Minibinder substitutions against actin-depolymerizing factor 2

The binder covers a helical patch of actin-depolymerizing factor 2, where hydrophobic side chains lie among basic and polar ones, along with neighbouring loops.

Target sequence: MAFMRSHSNASSGMGVAPDIRDTFLELQMKKAFRYVIFKIEEKQKQVVVEKTGATTESYDDFLASLPENDCRYALYDFDFVTGENVQKSKIFFIAWSPSTSRIRAKMLYSTSKDRIKQELDGFHYEIQATDPTEVDLEVLRERAH

Starting binder, 63 residues: QNEEARRLIRRLFRQAAEEARSDEEFERPANRIWERFSDNPENQPYVLEFFIEFYEVTRRRNQ

Predicted complex (target, then binder):
Amino acid sequence: MAFMRSHSNASSGMGVAPDIRDTFLELQMKKAFRYVIFKIEEKQKQVVVEKTGATTESYDDFLASLPENDCRYALYDFDFVTGENVQKSKIFFIAWSPSTSRIRAKMLYSTSKDRIKQELDGFHYEIQATDPTEVDLEVLRERAH
Amino acid sequence: QNEEARRLIRRLFRQAAEEARSDEEFERPANRIWERFSDNPENQPYVLEFFIEFYEVTRRRNQ
């Protein structure tokens, strides 16, 4: 499989699967998922939905869905209660790129990130993480305020 | 400015491919090239492009 070597050196040439936008809207507007995991499918040259998490899943279930030695993108719908007992929700976009990932994966995910973010317009916060401590639940809580 | 970085990145990948005797020996300098240039997002596509180009050269030679 060849990449787009004859053209531009400005992007990876990676697209997004047709259902990416709709999956985001289901999370954002209908609260259908606690999280969504995306992966790059190199053969199709696009980002796809790998997995959706039910609203009953825990944060630990989400973390277990992130591979130790490979990259992913994710959305997490972070629910919390303020000091005044008000329920709030914030959507995090997480770029998961462990340092133990193959260099090819790290490059592909870094160069494709802006493309997928265009389809996910409306999320609240972005986290770039290279290990689990950078996406510990407390990290999200501190960002959400 | 971009053209100088592009030429340098390509040269570094060519040198890495010439010296590599295995995929791991190519990926190690490729990772260093990524770390050196990727802070400037305009360089990221260049690194990816040349990684792919010279990775294929290395694989075919070492089969």

Binder helices 2 and 3 face the target helix spanning Ile103 to Thr111 and the loop residue Arg102 just before it. All structures and outcomes here are computed, and none is measured. Each trial alters the template, meaning the best design so far, and is compared with it.

1. Binder Ile52, in helix 3, rests against target Phe3. What does p.Ile52Tyr do? Result: Predicted binding is weaker. The variant has no reliable pose, so it is only an inference that the bulky ring fits poorly here.

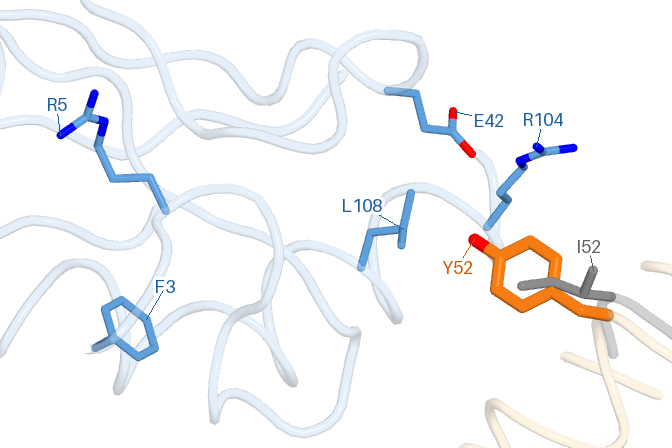
The p.Ile52Tyr site, with the old side chain gray, the new one orange, and target residues including Phe3, Arg104 and Leu108 blue. Only one of the repeated predictions is pictured each time, with dashes for its possible hydrogen bonds; a bond that most other predictions lack is treated as absent in the text.

2. In helix 2, binder Glu27 forms a salt bridge with target Arg102 and touches Ile103, while binder Phe51, in helix 3, lies against target Ile103, Arg104 and Met107. How does p.Glu27Asp + p.Phe51Ile fare? Result: The pair weakens predicted binding, and the binder cannot be placed with confidence. The shorter acid, the missing ring or both could be responsible.

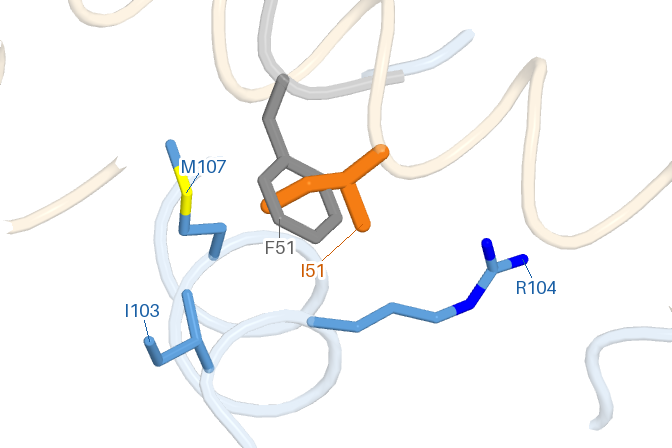
The p.Phe51Ile site with target Ile103, Arg104 and Met107.

3. Binder Tyr55, a turn beyond Phe51 and Ile52, grazes target Arg102. What follows from p.Phe51Val + p.Ile52Val + p.Tyr55Phe? Result: Predicted binding is weaker, with an uncertain pose. Valine may be too small to cover the surface under Phe51, although the three effects cannot be separated.

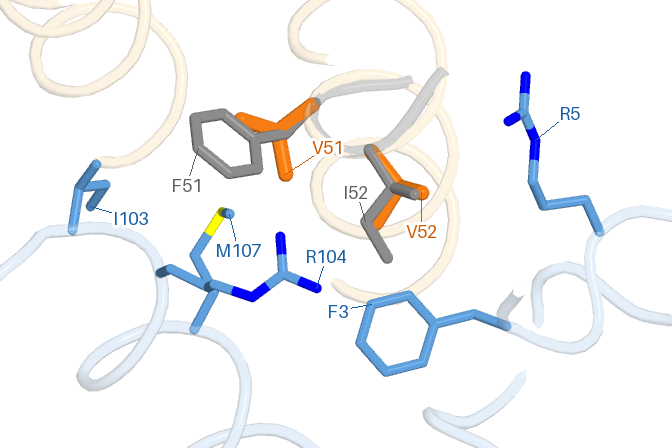
Substitutions p.Phe51Val + p.Ile52Val, overlaid on the template's pose, with target Phe3, Ile103, Arg104 and Met107.

4. What if p.Phe51Ile + p.Ile52Glu replaces both the ring on the target helix and the side chain touching target Phe3? Result: Binding is predicted to be weaker, and no dependable pose emerges. Loss of aromatic packing is a plausible cause, leaving the glutamate's own effect unknown.

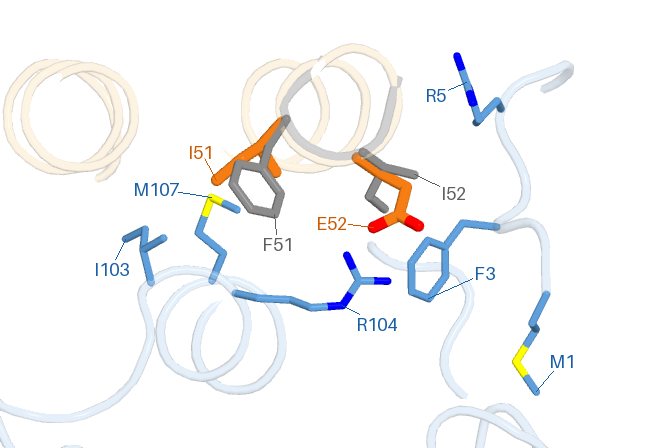
Substitutions p.Phe51Ile + p.Ile52Glu, overlaid on the template's pose, with target Phe3, Ile103, Arg104 and Met107.

5. Binder Asn31, in helix 2, touches target Ile103 and hydrogen-bonds to Lys106. How does p.Asn31Ser compare? Result: Predicted binding is stronger, and this variant becomes the template. Serine keeps the Ile103 contact without the hydrogen bond, suggesting that a compact side chain matters more here than that bond.

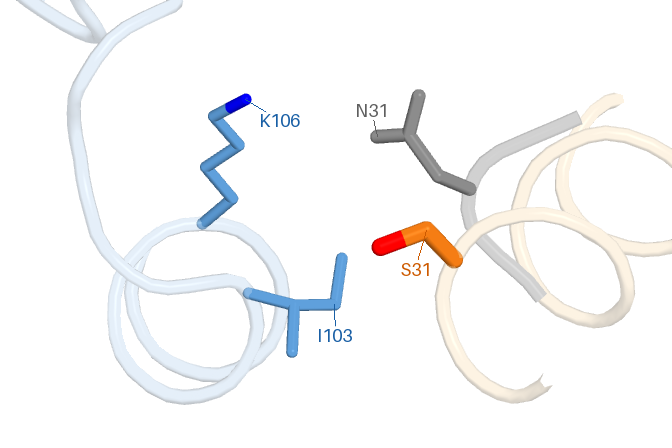
The p.Asn31Ser site with target Ile103 and Lys106.

6. Binder Trp34, in helix 2, spans target Ile103, Met107 and Ser110. What is the effect of p.Trp34Tyr? Result: Predicted binding is much weaker, and the binder's placement is uncertain. A single ring with a polar hydroxyl probably cannot cover two turns of the target helix as the broad indole does.

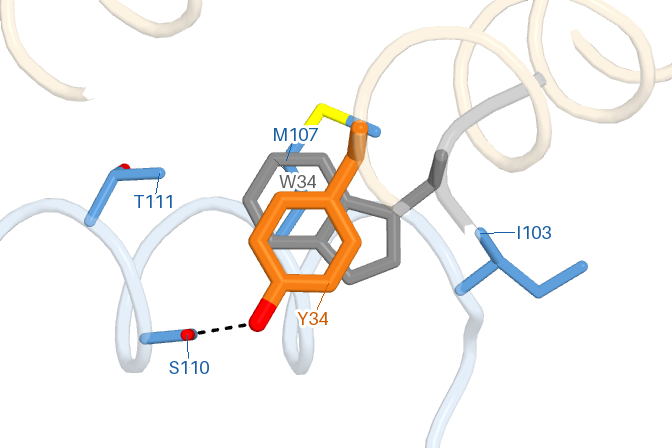
The p.Trp34Tyr site with target Ile103, Met107, Ser110 and Thr111.

7. Binder Phe51 still sits on target Ile103, Arg104 and Met107, while binder Ile52 now just brushes Arg104. What comes of p.Phe51Trp + p.Ile52Gln? Result: The variant has far weaker predicted binding and no trustworthy pose. Tryptophan may overfill the space that phenylalanine occupies, though glutamine could contribute.

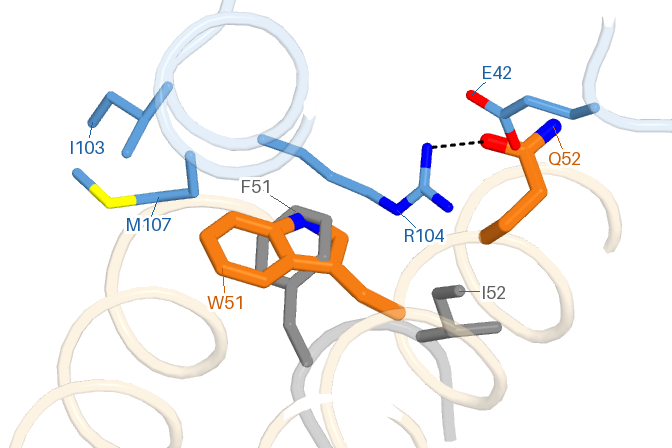
Substitutions p.Phe51Trp + p.Ile52Gln with target Ile103, Arg104 and Met107.

8. Binder Glu27 pairs with target Arg102 and leans on Ile103. What does p.Glu27Asp do alone? Result: Predicted binding becomes much weaker, with no reliable pose. Aspartate keeps the charge but is one methylene shorter, so reach is probably what the salt bridge and packing require.

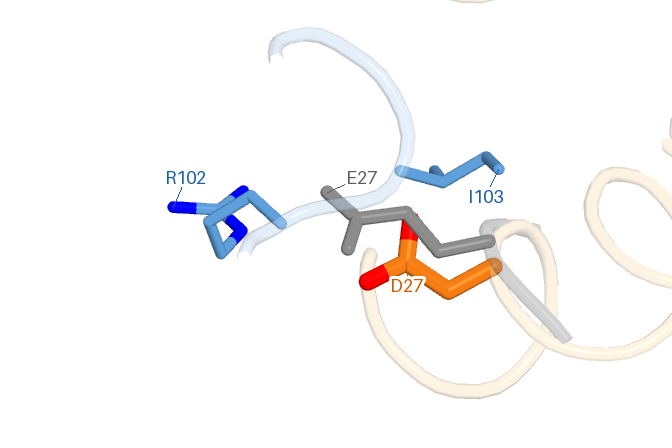
Substitution p.Glu27Asp, overlaid on the template's pose, with target Arg102 and Ile103.

9. Binder Glu27, Trp34 and Phe51 all meet target Ile103, and both rings also touch Met107. How does p.Glu27Asp + p.Trp34Val + p.Phe51Tyr fare? Result: Binding is predicted to be far weaker, and the arrangement of the complex is uncertain. The aspartate was very costly alone, so this trial says little about the other two substitutions.

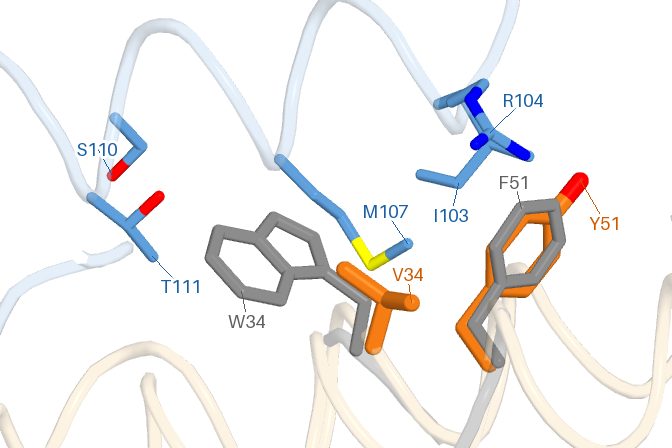
Substitutions p.Trp34Val + p.Phe51Tyr, overlaid on the template's pose, with target Ile103, Arg104, Met107 and Ser110.

10. Binder Ile52 makes only glancing contact with target Arg104. What happens with p.Ile52Asp? Result: Predicted binding is much stronger, and the substitution joins the template. Asp52 lies against Arg104 and forms a salt bridge with it. The likely gain comes from exchanging an underused hydrophobic group for a complementary charge.

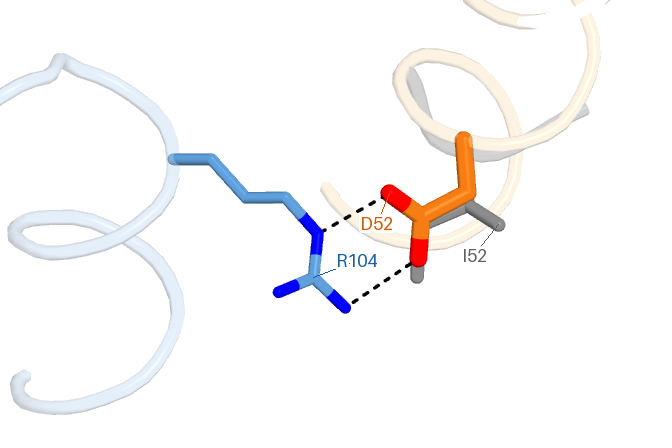
The p.Ile52Asp site with target Arg104.

11. Binder Gln44, in helix 3, hydrogen-bonds to target Ser110 and touches Thr111. What does p.Gln44Phe change? Result: It makes predicted binding far weaker. The ring contacts target Ser11 and Thr111 but cannot supply the hydrogen bond. Binder Trp34 and Val47 gain contacts with target Thr111 and Met107 respectively, while binder Leu48 loses target Leu108. The added packing apparently fails to repay these losses.

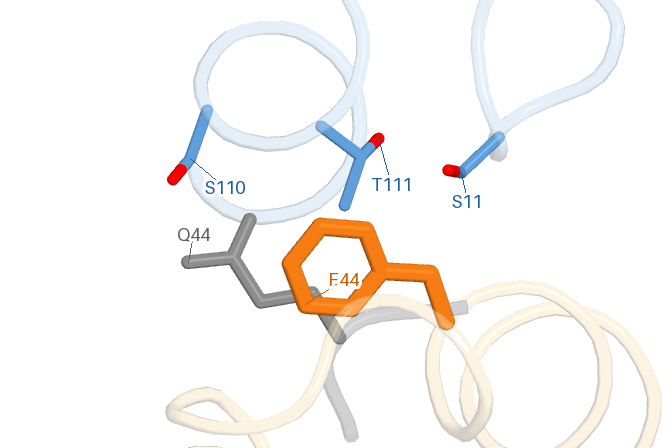
The p.Gln44Phe site with target Ser11, Ser110 and Thr111.

12. With binder Trp34 lying across target Ile103, Met107 and Ser110, what follows from p.Trp34Ile? Result: Predicted binding is much weaker, and no convincing pose is found. Together with the tyrosine variant, this suggests that the position needs tryptophan's size and shape, beyond simply being hydrophobic or aromatic.

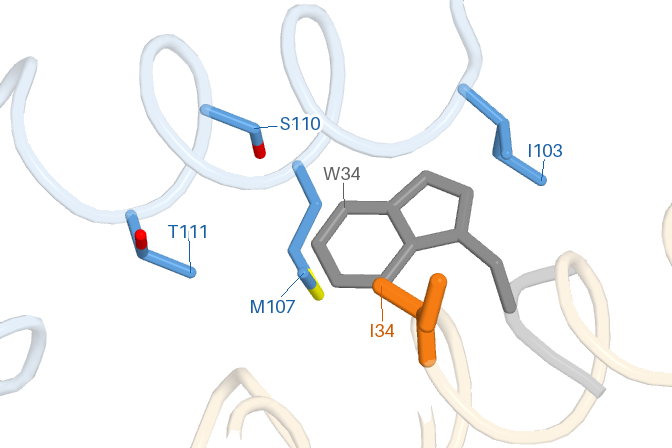
The p.Trp34Ile site with target Ile103, Met107, Ser110 and Thr111.

13. Binder Asp23, in helix 2, has no lasting target contact, and binder Val47, in helix 3, grazes target Met107. How does p.Asp23Glu + p.Val47Leu compare? Result: Predicted binding is stronger, so both are carried forward. Glu23 still has no consistent partner and Leu47 only skims Met107, leaving the gain unexplained by contacts.

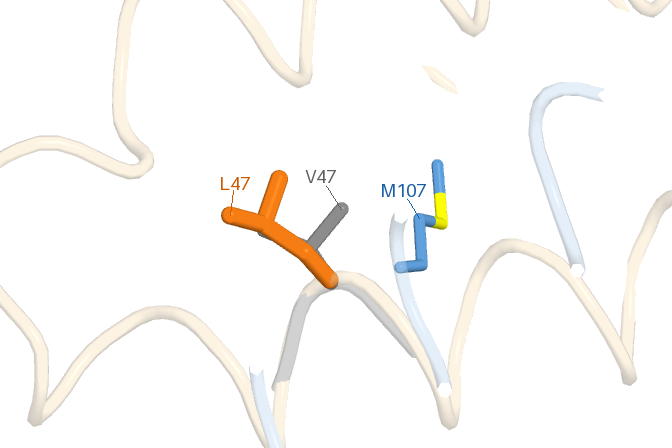
The p.Val47Leu site with target Met107.

14. Binder Tyr46, in helix 3, does not consistently touch the target. What is the effect of p.Tyr46Asn? Result: Predicted binding is essentially unchanged, and the template keeps tyrosine. Asparagine finds no regular partner either, which may explain the tolerance.

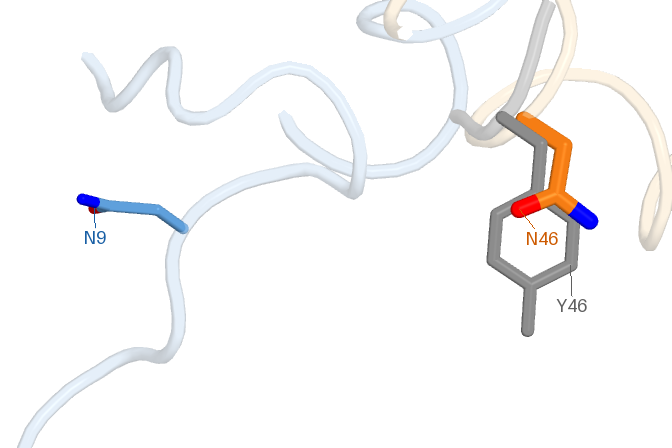
The p.Tyr46Asn site with target Asn9.

15. Binder Tyr46 remains unengaged, and its neighbour Leu47 brushes target Met107. What comes of p.Tyr46Arg + p.Leu47Phe? Result: Binding is predicted to be much weaker. Arg46 makes no stable contact, Phe47 presses on Met107, and binder Asp52 loses its packing against target Arg104. The ring may shift helix 3, or the added positive charge may suit this basic site poorly.

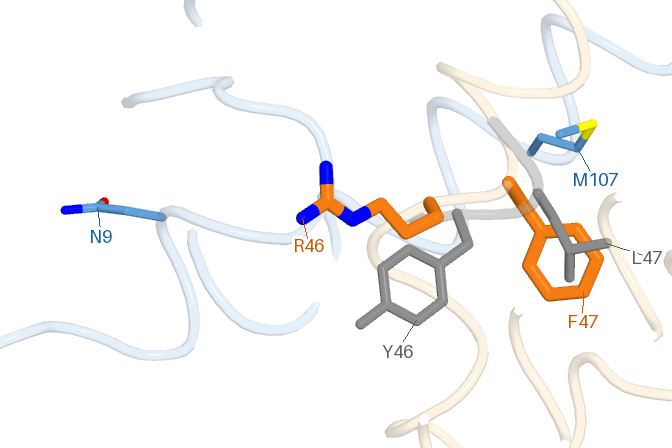
Substitutions p.Tyr46Arg + p.Leu47Phe with target Asn9 and Met107.

16. Binder Ala30, in helix 2, makes no sustained contact with the target. What does p.Ala30Glu do? Result: Predicted binding is far weaker, with no dependable pose. The contacts offer no explanation, but a long, charged side chain might crowd the nearby interface or disturb the binder's own helix packing.

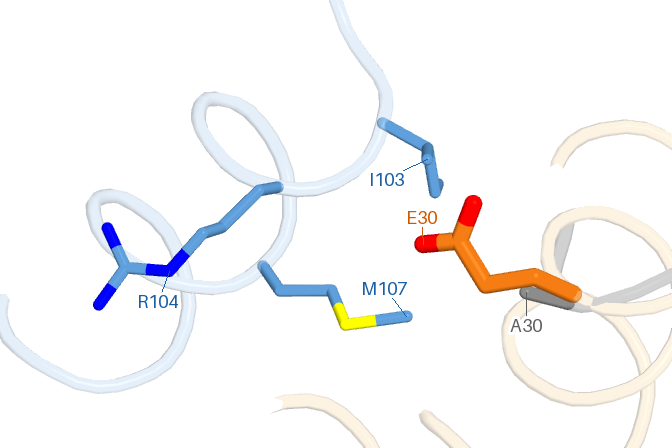
Substitution p.Ala30Glu, overlaid on the template's pose, with target Ile103, Arg104 and Met107.

17. Binder Leu8, in helix 1, and Glu42 and Thr58, in helix 3, all lack regular target contacts. How does p.Leu8Glu + p.Glu42Gly + p.Thr58Trp fare? Result: Predicted binding stays about level, and the template is retained. None of the new residues engages the target steadily. Binder Glu23 gains a salt bridge to target Arg102 and binder Leu48 reaches target Thr111, while binder Gln44 and Asp52 lose packing against target Thr111 and Arg104 respectively. These shifts may cancel.

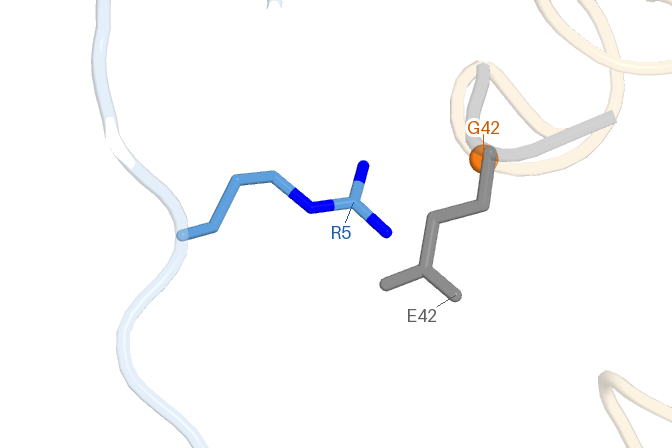
The binder's p.Glu42Gly site with target Arg5.

18. Binder Leu8 and Tyr46 have no consistent target partners, and binder Leu47 lightly touches target Met107. What happens with p.Leu8Glu + p.Tyr46Asp + p.Leu47Ala? Result: Predicted binding is stronger, and all three enter the template. Neither acid makes a lasting contact, and Ala47 still just grazes Met107, so the contacts do not account for the gain. Extra negative charge may complement the basic site, but no single substitution can be credited.

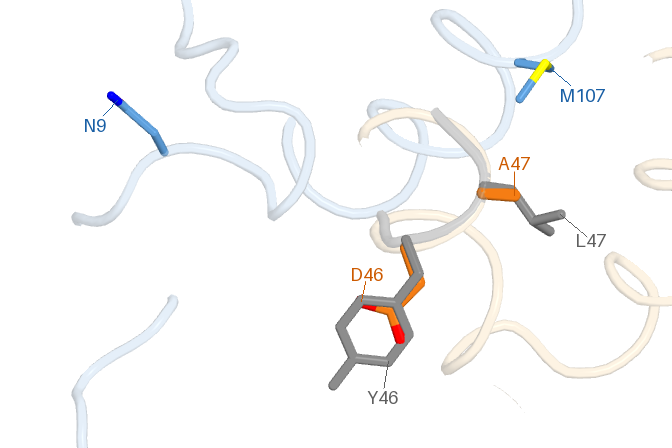
Substitutions p.Tyr46Asp + p.Leu47Ala with target Asn9 and Met107.

The best design overall is that of trial 18, which differs from the start by p.Leu8Glu + p.Asp23Glu + p.Asn31Ser + p.Tyr46Asp + p.Val47Ala + p.Ile52Asp. Its predicted binding is far stronger than the starting binder's, and its interface is modelled with confidence.

Final binder: QNEEARREIRRLFRQAAEEARSEEEFERPASRIWERFSDNPENQPDALEFFDEFYEVTRRRNQ

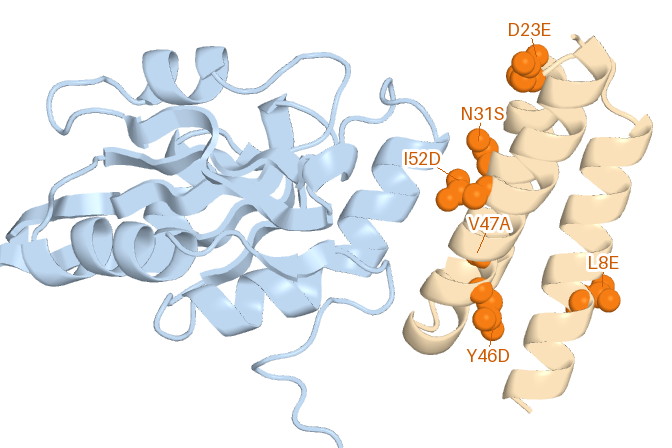
The whole final complex, with the target pale blue, the binder pale orange, and side chains that differ from the start as orange spheres.

Against this target, the predictions favor a hydrophobic centre flanked by well-placed acids. Binder Trp34 and Phe51 cover target Ile103 and Met107, and binder Leu48 extends the packing to target Ser12 and Leu108. Tryptophan is preferred to tyrosine or isoleucine at position 34. Phenylalanine appears preferred at 51, although it was only replaced alongside other residues. Each target arginine at the site takes an acid: the longer Glu27 for Arg102, and Asp52 for Arg104. Among the binder's polar residues, the predictions favor a small serine at 31 and a glutamine at 44, which in the final model hydrogen-bonds to target Ser110 and the backbone of Thr111.

The predictions argue against shortening binder Glu27, putting phenylalanine at 44 or tyrosine at 52, and replacing Ala30 with glutamate. At binder positions 46 and 47, aspartate and alanine belong to the best design, whereas arginine paired with phenylalanine is strongly disfavored despite its closer contact with target Met107.